# Designing a nanobody against a DUF1566 protein

A lysine projects from a helix of the target, a DUF1566 domain-containing protein from Pseudoalteromonas. Two glutamines and a hydrophobic patch lie nearby, and loops bearing aspartates complete the site where the starting nanobody sits.

Target sequence: MNKLTLFAISAALSGTMMQVQAQCAPSSVVRFAAADGNVVHDYQHRLMWVSCALDPATLDCAEQQQRRLSMSGVEALKAAQQVNFGGYSDWRLPNIKELAALLGEPCVRARAEVVFSLPKALRRVWSATTAESGSDAGLLVLSPATSEIQAWSADYAGAGTLLVRDMDNQK

Starting nanobody: QVQLQESGGGLVQAGGSLRLSCAASGSDFTTAFMGWYRQAPGKQREFVAISYRGNNFYAGSVKGRFTISRDNAKNTVYLQMNSLEPEDTAVYYCNVFVNSRDYWGQGTQVTVSA

Predicted complex (target, then binder):
């Protein structure tokens, strides 16, 4: 009768498993599905995302090890109109709510990283949401690592670009 | 074809004001970016201000001194430049981004004397 050995094993496994599961509980709802052409479907919010950050020089997918990712907010807004990932031409910058719903919650971000190809150097991401500071319309940015949201000048070339479209648009 | 007609440049004393105008034709400009870039001698063209879907964006060096405005009925963008400094001396280019392409005016010289 060796009940102490069983309790010790159970406590160690329970402790480790409890911490991991408490941080990112499994979801019974499938939210993200990868598709051809560097597209990810987001069924919860009825959105489609480009699966990668933009390369600021080419407007193609940046490589995962790529460090030069930043462009200005004005450049990012224009870039969305110049790409055709998955054969779609109605790409846009996400608003800050859409961006936060993807990257601002650690467990959602961890699930998204399974199907997205986001560079590790992507430290800040532009949104299309204007800031209400003075007479100047800045743009809100999100930091994926901290979930922090800040207002930045749209001429500052300091953030990367993710693109989104409405899943229900017919083009 | 998109066509741009710029006006309003010239010579002004430091502390003075100028108003630039750019009228666009040849497309639907409802959702266009319309604005201004500038290029000083020996420097690269740099962003000044742009209007897009009811929002105005400015370079940090001109905030509080320059005001962009837009008359959608006339497809015309204006740049009111106040408190001009010698460092604002440049060729100012109207920029219209529409149909996924940038279009540029011929440029208008702004010279600010000390």
């Amino acid at each position: 009768m060796n009940k102490l050995t069983l309790f010790a094993i159970s406590a160690a496994l329970s402790g480790t498993m409890m911490q991991v599961q408490a941080q990112c509980a499994p979801s019974s709802v499938v939210r993200f599905a990868a598709a051809d052409g560097n597209v990810v479907h987001d069924y919860q919010h009825r959105l489609m995302w480009v699966s990668c950050a933009l390369d600021p020089a080419t407007l193609d997918c940046a490589e995962q090890q790529q460090r030069r990712l930043s462009m200005s907010g004005v450049e990012a807004l224009k870039a969305a109109q110049q790409v055709n990932f998955g054969g779609y031409s109605d790409w846009r910058l996400p608003n800050i709510k859409e961006l936060a719903a993807l990257l601002g919650e650690p467990c959602v971000r961890a699930r998204a990283e399974v199907v997205f190809s986001l560079p590790k150097a992507l430290r800040r991401v532009w949104s299309a949401t204007t800031a209400e500071s003075g007479s100047d319309a800045g743009l809100l940015v999100l930091s994926p690592a901290t979930s922090e949201i800040q207002a930045w000048s749209a001429d500052y070339a300091g953030a990367g670009t993710l693109l989104v479209r409405d899943m229900d648009n017919q083009k | 074809q998109v066509q741009l007609q710029e006006s309003g440049g010239g010579l002004v004393q430091a502390g003075g004001s100028l108003r630039l105008s750019c009228a666009a034709s040849g497309s639907d400009f409802t959702t266009a970016f319309m604005g201004w870039y500038r290029q000083a001698p020996g420097k690269q063209r740099e962003f000044v201000a742009i209007s897009y879907r009811g929002n105005n964006f400015y370079a940090g060096s001109v905030k509080g001194r320059f005001t962009i405005s837009r008359d959608n009925a006339k497809n015309t963008v204006y740049l009111q430049m106040n408190s001009l400094e010698p460092e604002d001396t440049a060729v100012y280019y109207c920029n219209v981004f529409v149909n996924s392409r940038d279009y540029w005016g011929q440029g208008t010289q702004v010279t600010v004397s000390a």

All structures and outcomes here are computed, and none has been measured in an experiment. Mutations are always in the binder, whose residues are numbered sequentially rather than by an antibody scheme.

## Design 1: Asparagine 95 to aspartate

Asn95, in the binder's CDR3 loop, hydrogen-bonds to target Lys78. If it became aspartate, would binding suffer?

Prediction: Yes, binding would suffer badly, and no reliable binding mode emerges. A negative charge beside lysine looks attractive, but stripping water from a carboxylate may cost more here than the pairing repays. The starting design is kept.

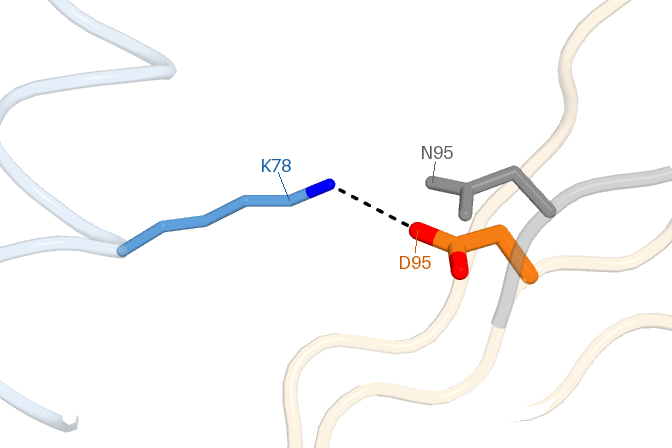
Asparagine 95 to aspartate beside target Lys78, with the old side chain gray, the new one orange and the target's residue blue. Only one of the repeated predictions is pictured each time, with dashes for its possible hydrogen bonds; the text follows the consensus of the predictions, so the two can differ.

## Design 2: Asparagine 95 to glutamate

Would you expect changing the same partner of target Lys78 to glutamate to destabilise the complex?

Prediction: Yes, the complex is likely much less stable, with no dependable placement of the binder. Extra reach does not rescue the acid, which suggests this position prefers a small neutral side chain. Asn95 stays.

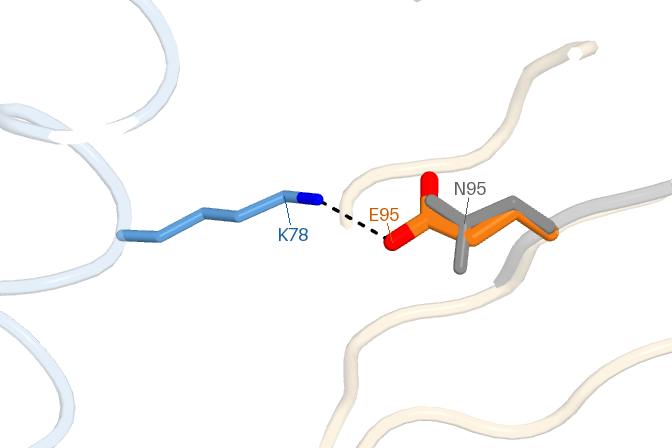
Asparagine 95 to glutamate beside target Lys78.

## Design 3: Serine 100 to arginine, aspartate 102 to tyrosine

In CDR3, Ser100 hydrogen-bonds with target Gln81 and Gln82, while Asp102 forms a salt bridge with target Lys78. Will arginine and tyrosine let the binder engage more strongly?

Prediction: No, far less strongly. The binder's position becomes uncertain, and both mutations are dropped. Two large side chains may crowd the helix, though either could be responsible.

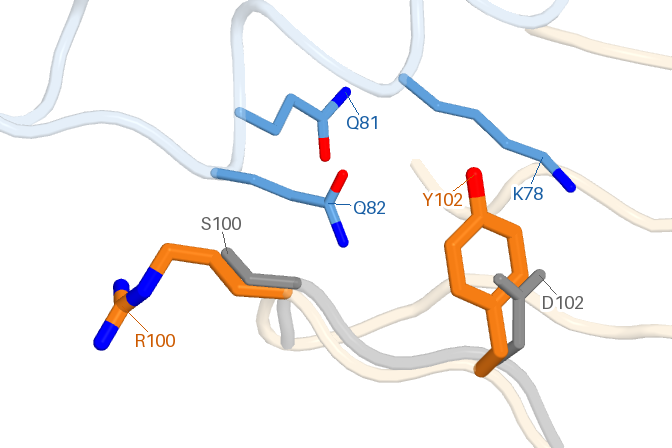
Serine 100 to arginine and aspartate 102 to tyrosine, overlaid on the earlier pose with target Lys78, Gln81 and Gln82.

## Design 4: Phenylalanine 33 to tryptophan, tyrosine 58 to histidine

Phe33 in CDR1 rests against target Leu77 and Lys78, and Tyr58 in CDR2 against target Asp136. Would tryptophan and histidine hurt how this binder sticks?

Prediction: Yes, they are predicted to hurt greatly, leaving no convincing complex. Tryptophan may be too bulky, or histidine may cover the target loop less well. Neither is retained.

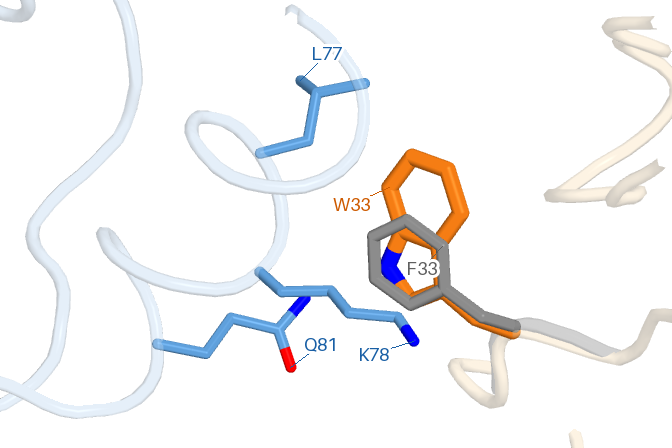
Phenylalanine 33 to tryptophan, overlaid on the earlier pose with target Leu77, Lys78 and Gln81.

## Design 5: Phenylalanine 97 to leucine

Phe97 in CDR3 lies across target Lys78, Gln81 and Gln82. If it became leucine, would binding suffer?

Prediction: No, binding would actually improve, making this the best design so far. Leucine touches the same three residues. Binder Phe33 gains contact with target Gln81 and binder Asp102 hydrogen-bonds to target Gln82, although binder Tyr52 loses its bond to Gln81. The smaller side chain may let its neighbours settle against the helix.

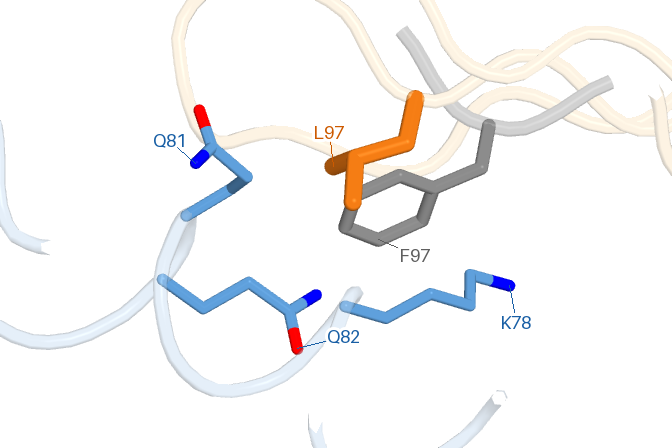
Phenylalanine 97 to leucine with target Lys78, Gln81 and Gln82.

## Design 6: Phenylalanine 33 to isoleucine, serine 100 to aspartate

Phe33 now touches target Leu77, Lys78 and Gln81, and Ser100 hydrogen-bonds to that glutamine's backbone. Would you expect isoleucine and aspartate to destabilise the complex?

Prediction: Yes, likely severely. No clear binding mode remains, and the pair is discarded. Isoleucine lacks the ring's broad face, and aspartate cannot donate a hydrogen bond to a backbone carbonyl; either might explain the loss.

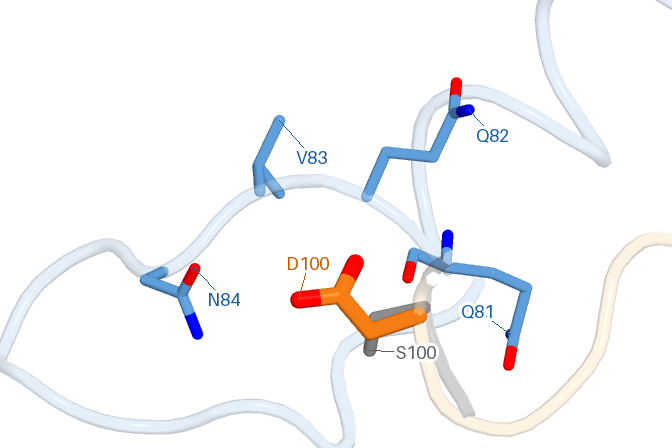
Serine 100 to aspartate, overlaid on the earlier pose near target Gln81 and Gln82.

## Design 7: Tyrosine 58 to phenylalanine, aspartate 102 to phenylalanine

Tyr58 leans on target Asp136, while Asp102 bonds with target Lys78 and Gln82. Will two phenylalanines let the binder engage more strongly?

Prediction: No, much less strongly, and the binder cannot be placed reliably. Both mutations remove polar groups facing charged target residues, a plausible cause. Neither goes forward.

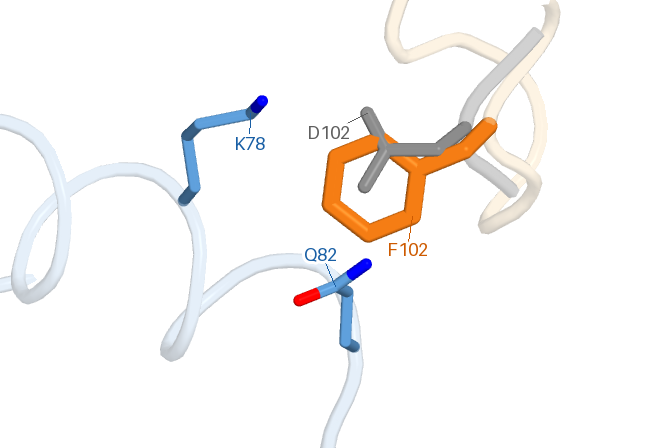
Aspartate 102 to phenylalanine, overlaid on the earlier pose with target Lys78 and Gln82.

## Design 8: Glycine 54 to aspartate, phenylalanine 57 to leucine

In CDR2, Gly54 grazes target Gly134, while Phe57 nestles among target Val74, Leu77, Ala137, Leu139 and Ala154. Would aspartate and leucine hurt binding?

Prediction: Yes, they should hurt considerably, with no trustworthy arrangement of the two proteins. Leucine may underfill the hydrophobic patch, though the added charge could also contribute. Design 5 remains the best design so far.

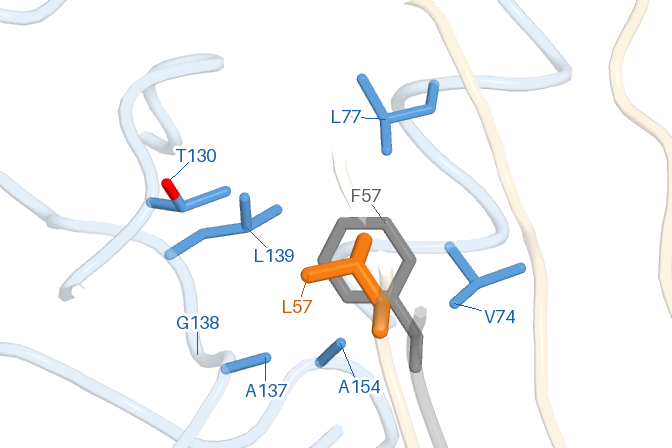
Phenylalanine 57 to leucine among target residues including Val74, Leu77, Ala137, Leu139 and Ala154.

## Design 9: Glycine 54 to glutamine, asparagine 56 to leucine

Gly54 skims target Gly134, and Asn56 makes backbone-to-backbone hydrogen bonds with target Gly134 and Ala137. If they became glutamine and leucine, would binding suffer?

Prediction: No, it would hold about steady. Gln54 still only brushes the target, while Leu56 touches target Ser135 and keeps the bond to Ala137. Binder Tyr52 and Asn55 lose contact with target Leu77 and Thr130, respectively. Backbone bonding needs no particular side chain, which may explain the tolerance. The mutations are not adopted.

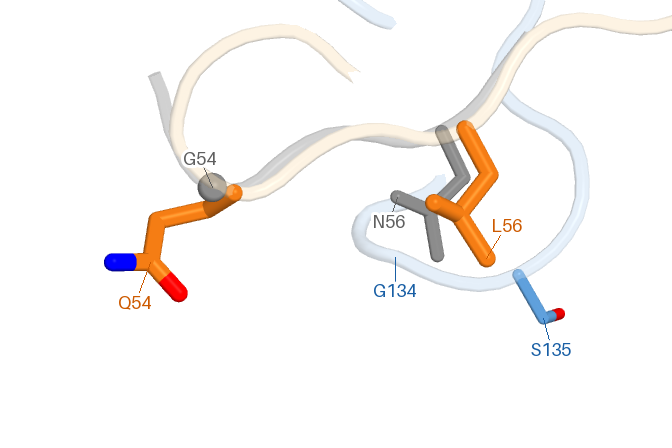
Glycine 54 to glutamine and asparagine 56 to leucine with target Gly134 and Ser135.

## Design 10: Alanine 59 to arginine, aspartate 102 to asparagine

Ala59 in CDR2 scarcely reaches target Asp155. Asp102 has a salt bridge to target Lys78 and a hydrogen bond to target Gln82. Would you expect arginine and asparagine to destabilise the complex?

Prediction: No, the complex is likely stabilised, and both mutations are carried forward. Arg59 lies against target Asp155, while Asn102 holds target Lys78 through a hydrogen bond. Positive charge probably suits the acidic loop, and an amide can still partner the lysine, but this design cannot separate their contributions.

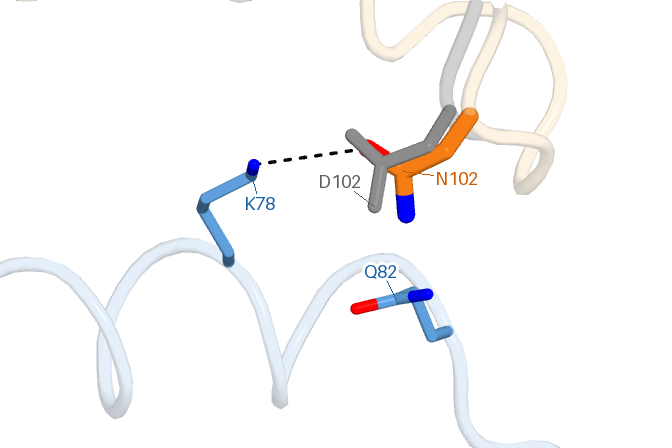
Aspartate 102 to asparagine with target Lys78 and Gln82.

## Design 11: Phenylalanine 33 to threonine, tyrosine 58 to glutamate

Phe33 covers target Leu77, Lys78 and Gln81, and Tyr58 meets target Asp136. Will threonine and glutamate let the binder engage more strongly?

Prediction: No, far less strongly, with no well-defined complex. Threonine may leave a gap against the helix, and glutamate may repel the target's aspartate. Both rings stay.

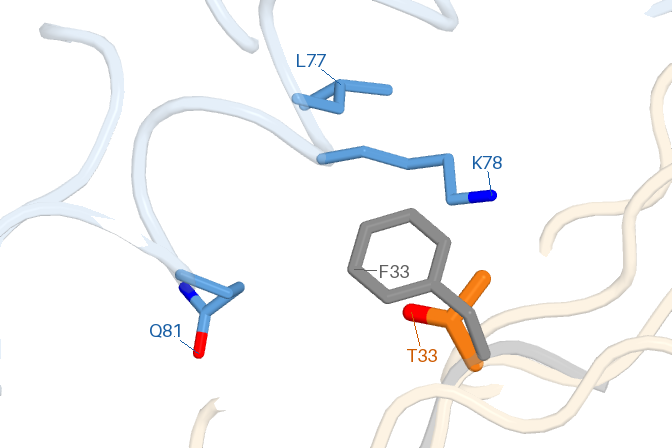
Phenylalanine 33 to threonine, overlaid on the earlier pose with target Leu77, Lys78 and Gln81.

## Design 12: Leucine 97 to phenylalanine, serine 100 to lysine

Leu97 contacts target Lys78, Gln81 and Gln82, and Ser100 bonds to the backbone of target Gln81. Would restoring phenylalanine and adding lysine hurt how the binder sticks?

Prediction: No, it should help, actually, and this becomes the best design so far. Phe97 covers the same residues, and the Lys100 backbone bonds to target Gln82. Binder Phe47, Asn55 and Asn56 gain contacts with target Asp155, Ala137 and Ser135, respectively, while binder Phe33 leaves target Gln81 and binder Gly60 loses a bond to target Asp155.

Since leucine was favored earlier, the preference at position 97 may depend on its neighbours, or lysine may outweigh a cost of the ring.

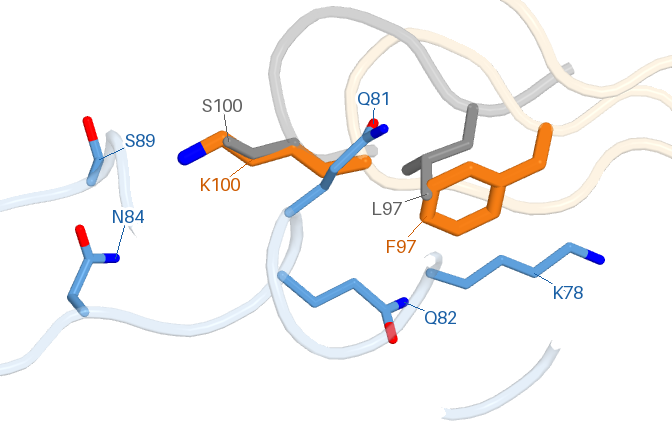
Leucine 97 to phenylalanine and serine 100 to lysine near target Lys78, Gln81 and Gln82.

## Design 13: Phenylalanine 33 to valine, tyrosine 58 to alanine

Phe33 sits against target Leu77 and Lys78, and Tyr58 against target Asp136. If they became valine and alanine, would binding suffer?

Prediction: Yes, it would suffer greatly, and the binder finds no definite placement. Shrinking both side chains probably removes too much contact surface. The pair is rejected.

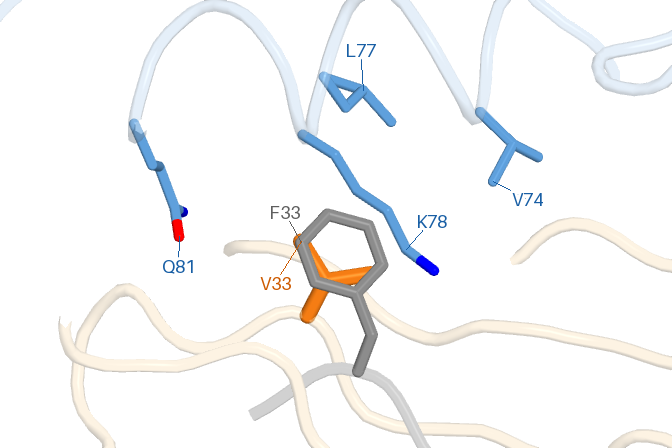
Phenylalanine 33 to valine with target Val74, Leu77, Lys78 and Gln81.

## Design 14: Phenylalanine 57 to tyrosine

Phe57 occupies the target patch of Val74, Leu77, Ala137, Leu139 and Ala154. Would you expect tyrosine here to destabilise the complex?

Prediction: Yes, the complex is likely destabilised. Tyrosine keeps these contacts except Leu77. Binder Arg59 loses contact with target Asp155, although binder Gly60 regains its backbone bond there. The hydroxyl probably fits poorly in this nonpolar setting, so Phe57 stays.

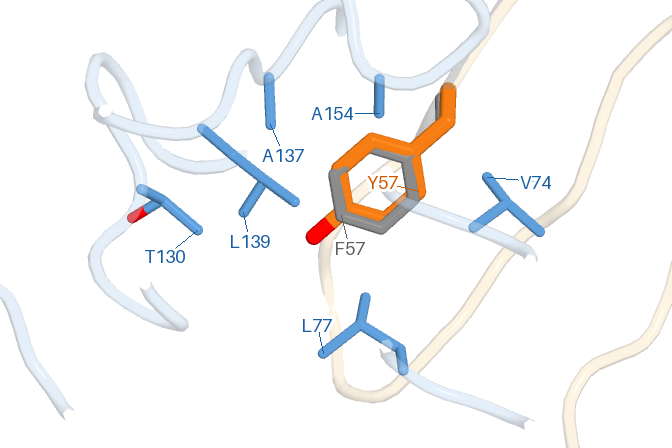
Phenylalanine 57 to tyrosine among target Val74, Leu77, Thr130, Ala137, Leu139 and Ala154.

## Design 15: Isoleucine 50 to leucine, asparagine 95 to phenylalanine

Ile50 in CDR2 touches target Val74, and Asn95 hydrogen-bonds to target Lys78. Will leucine and phenylalanine let the binder engage more strongly?

Prediction: No, much less strongly, with no credible binding mode. Phenylalanine cannot replace the hydrogen bond and may crowd the lysine, though leucine's different branching could matter too. Neither is kept.

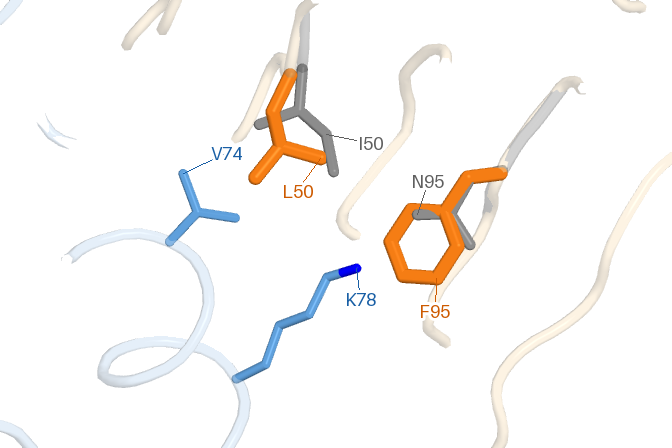
Isoleucine 50 to leucine and asparagine 95 to phenylalanine, overlaid on the earlier pose with target Val74 and Lys78.

## Design 16: Asparagine 102 to aspartate

Asn102 hydrogen-bonds to target Lys78. Would returning it to aspartate hurt how the binder sticks?

Prediction: Yes, it is predicted to hurt, so Asn102 stays. The salt bridge returns, but binder Arg59 loses contact with target Asp155. The local contacts alone do not explain the decline; the charge may cost more to desolvate than it earns.

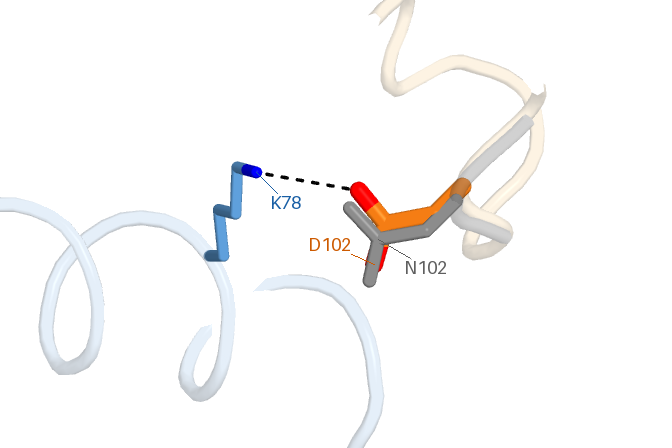
Asparagine 102 to aspartate beside target Lys78.

## What does this target want from a binder?

Design 12 is the best overall and is predicted to bind far better than the start. It carries alanine 59 to arginine, serine 100 to lysine and aspartate 102 to asparagine.

Final nanobody: QVQLQESGGGLVQAGGSLRLSCAASGSDFTTAFMGWYRQAPGKQREFVAISYRGNNFYRGSVKGRFTISRDNAKNTVYLQMNSLEPEDTAVYYCNVFVNKRNYWGQGTQVTVSA

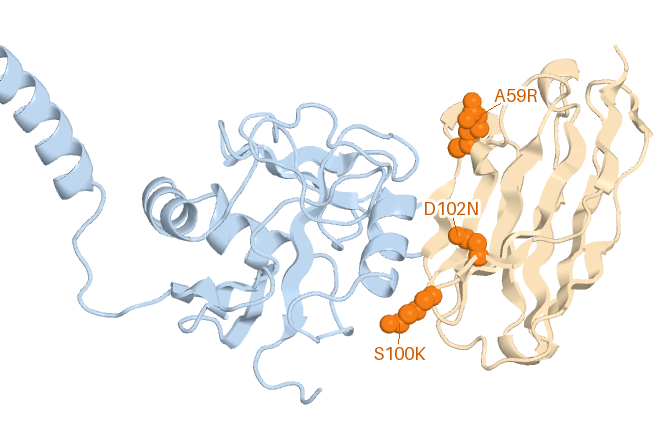
The final complex, with the target pale blue, the binder pale orange and side chains that differ from the start as orange spheres.

The predictions favor surrounding target Lys78 with neutral amides at binder positions 95 and 102 and hydrophobic side chains at 33 and 97, the latter accepting phenylalanine or leucine. The target's hydrophobic patch favors binder Phe57, accompanied by Phe47 and Ile50. Along the target's loops, the preferred design uses backbone bonds from binder position 56 and sets Tyr58, Arg59 and Lys63 against the aspartates. Its Lys100 meets the helix through a backbone bond.

The predictions argue against acids at binder position 95, restoring aspartate at 102, and adding a hydroxyl at 57. Replacing binder Phe33 or Tyr58, or placing a ring at 95 or 102, also looks risky, although those mutations appear only in pairs.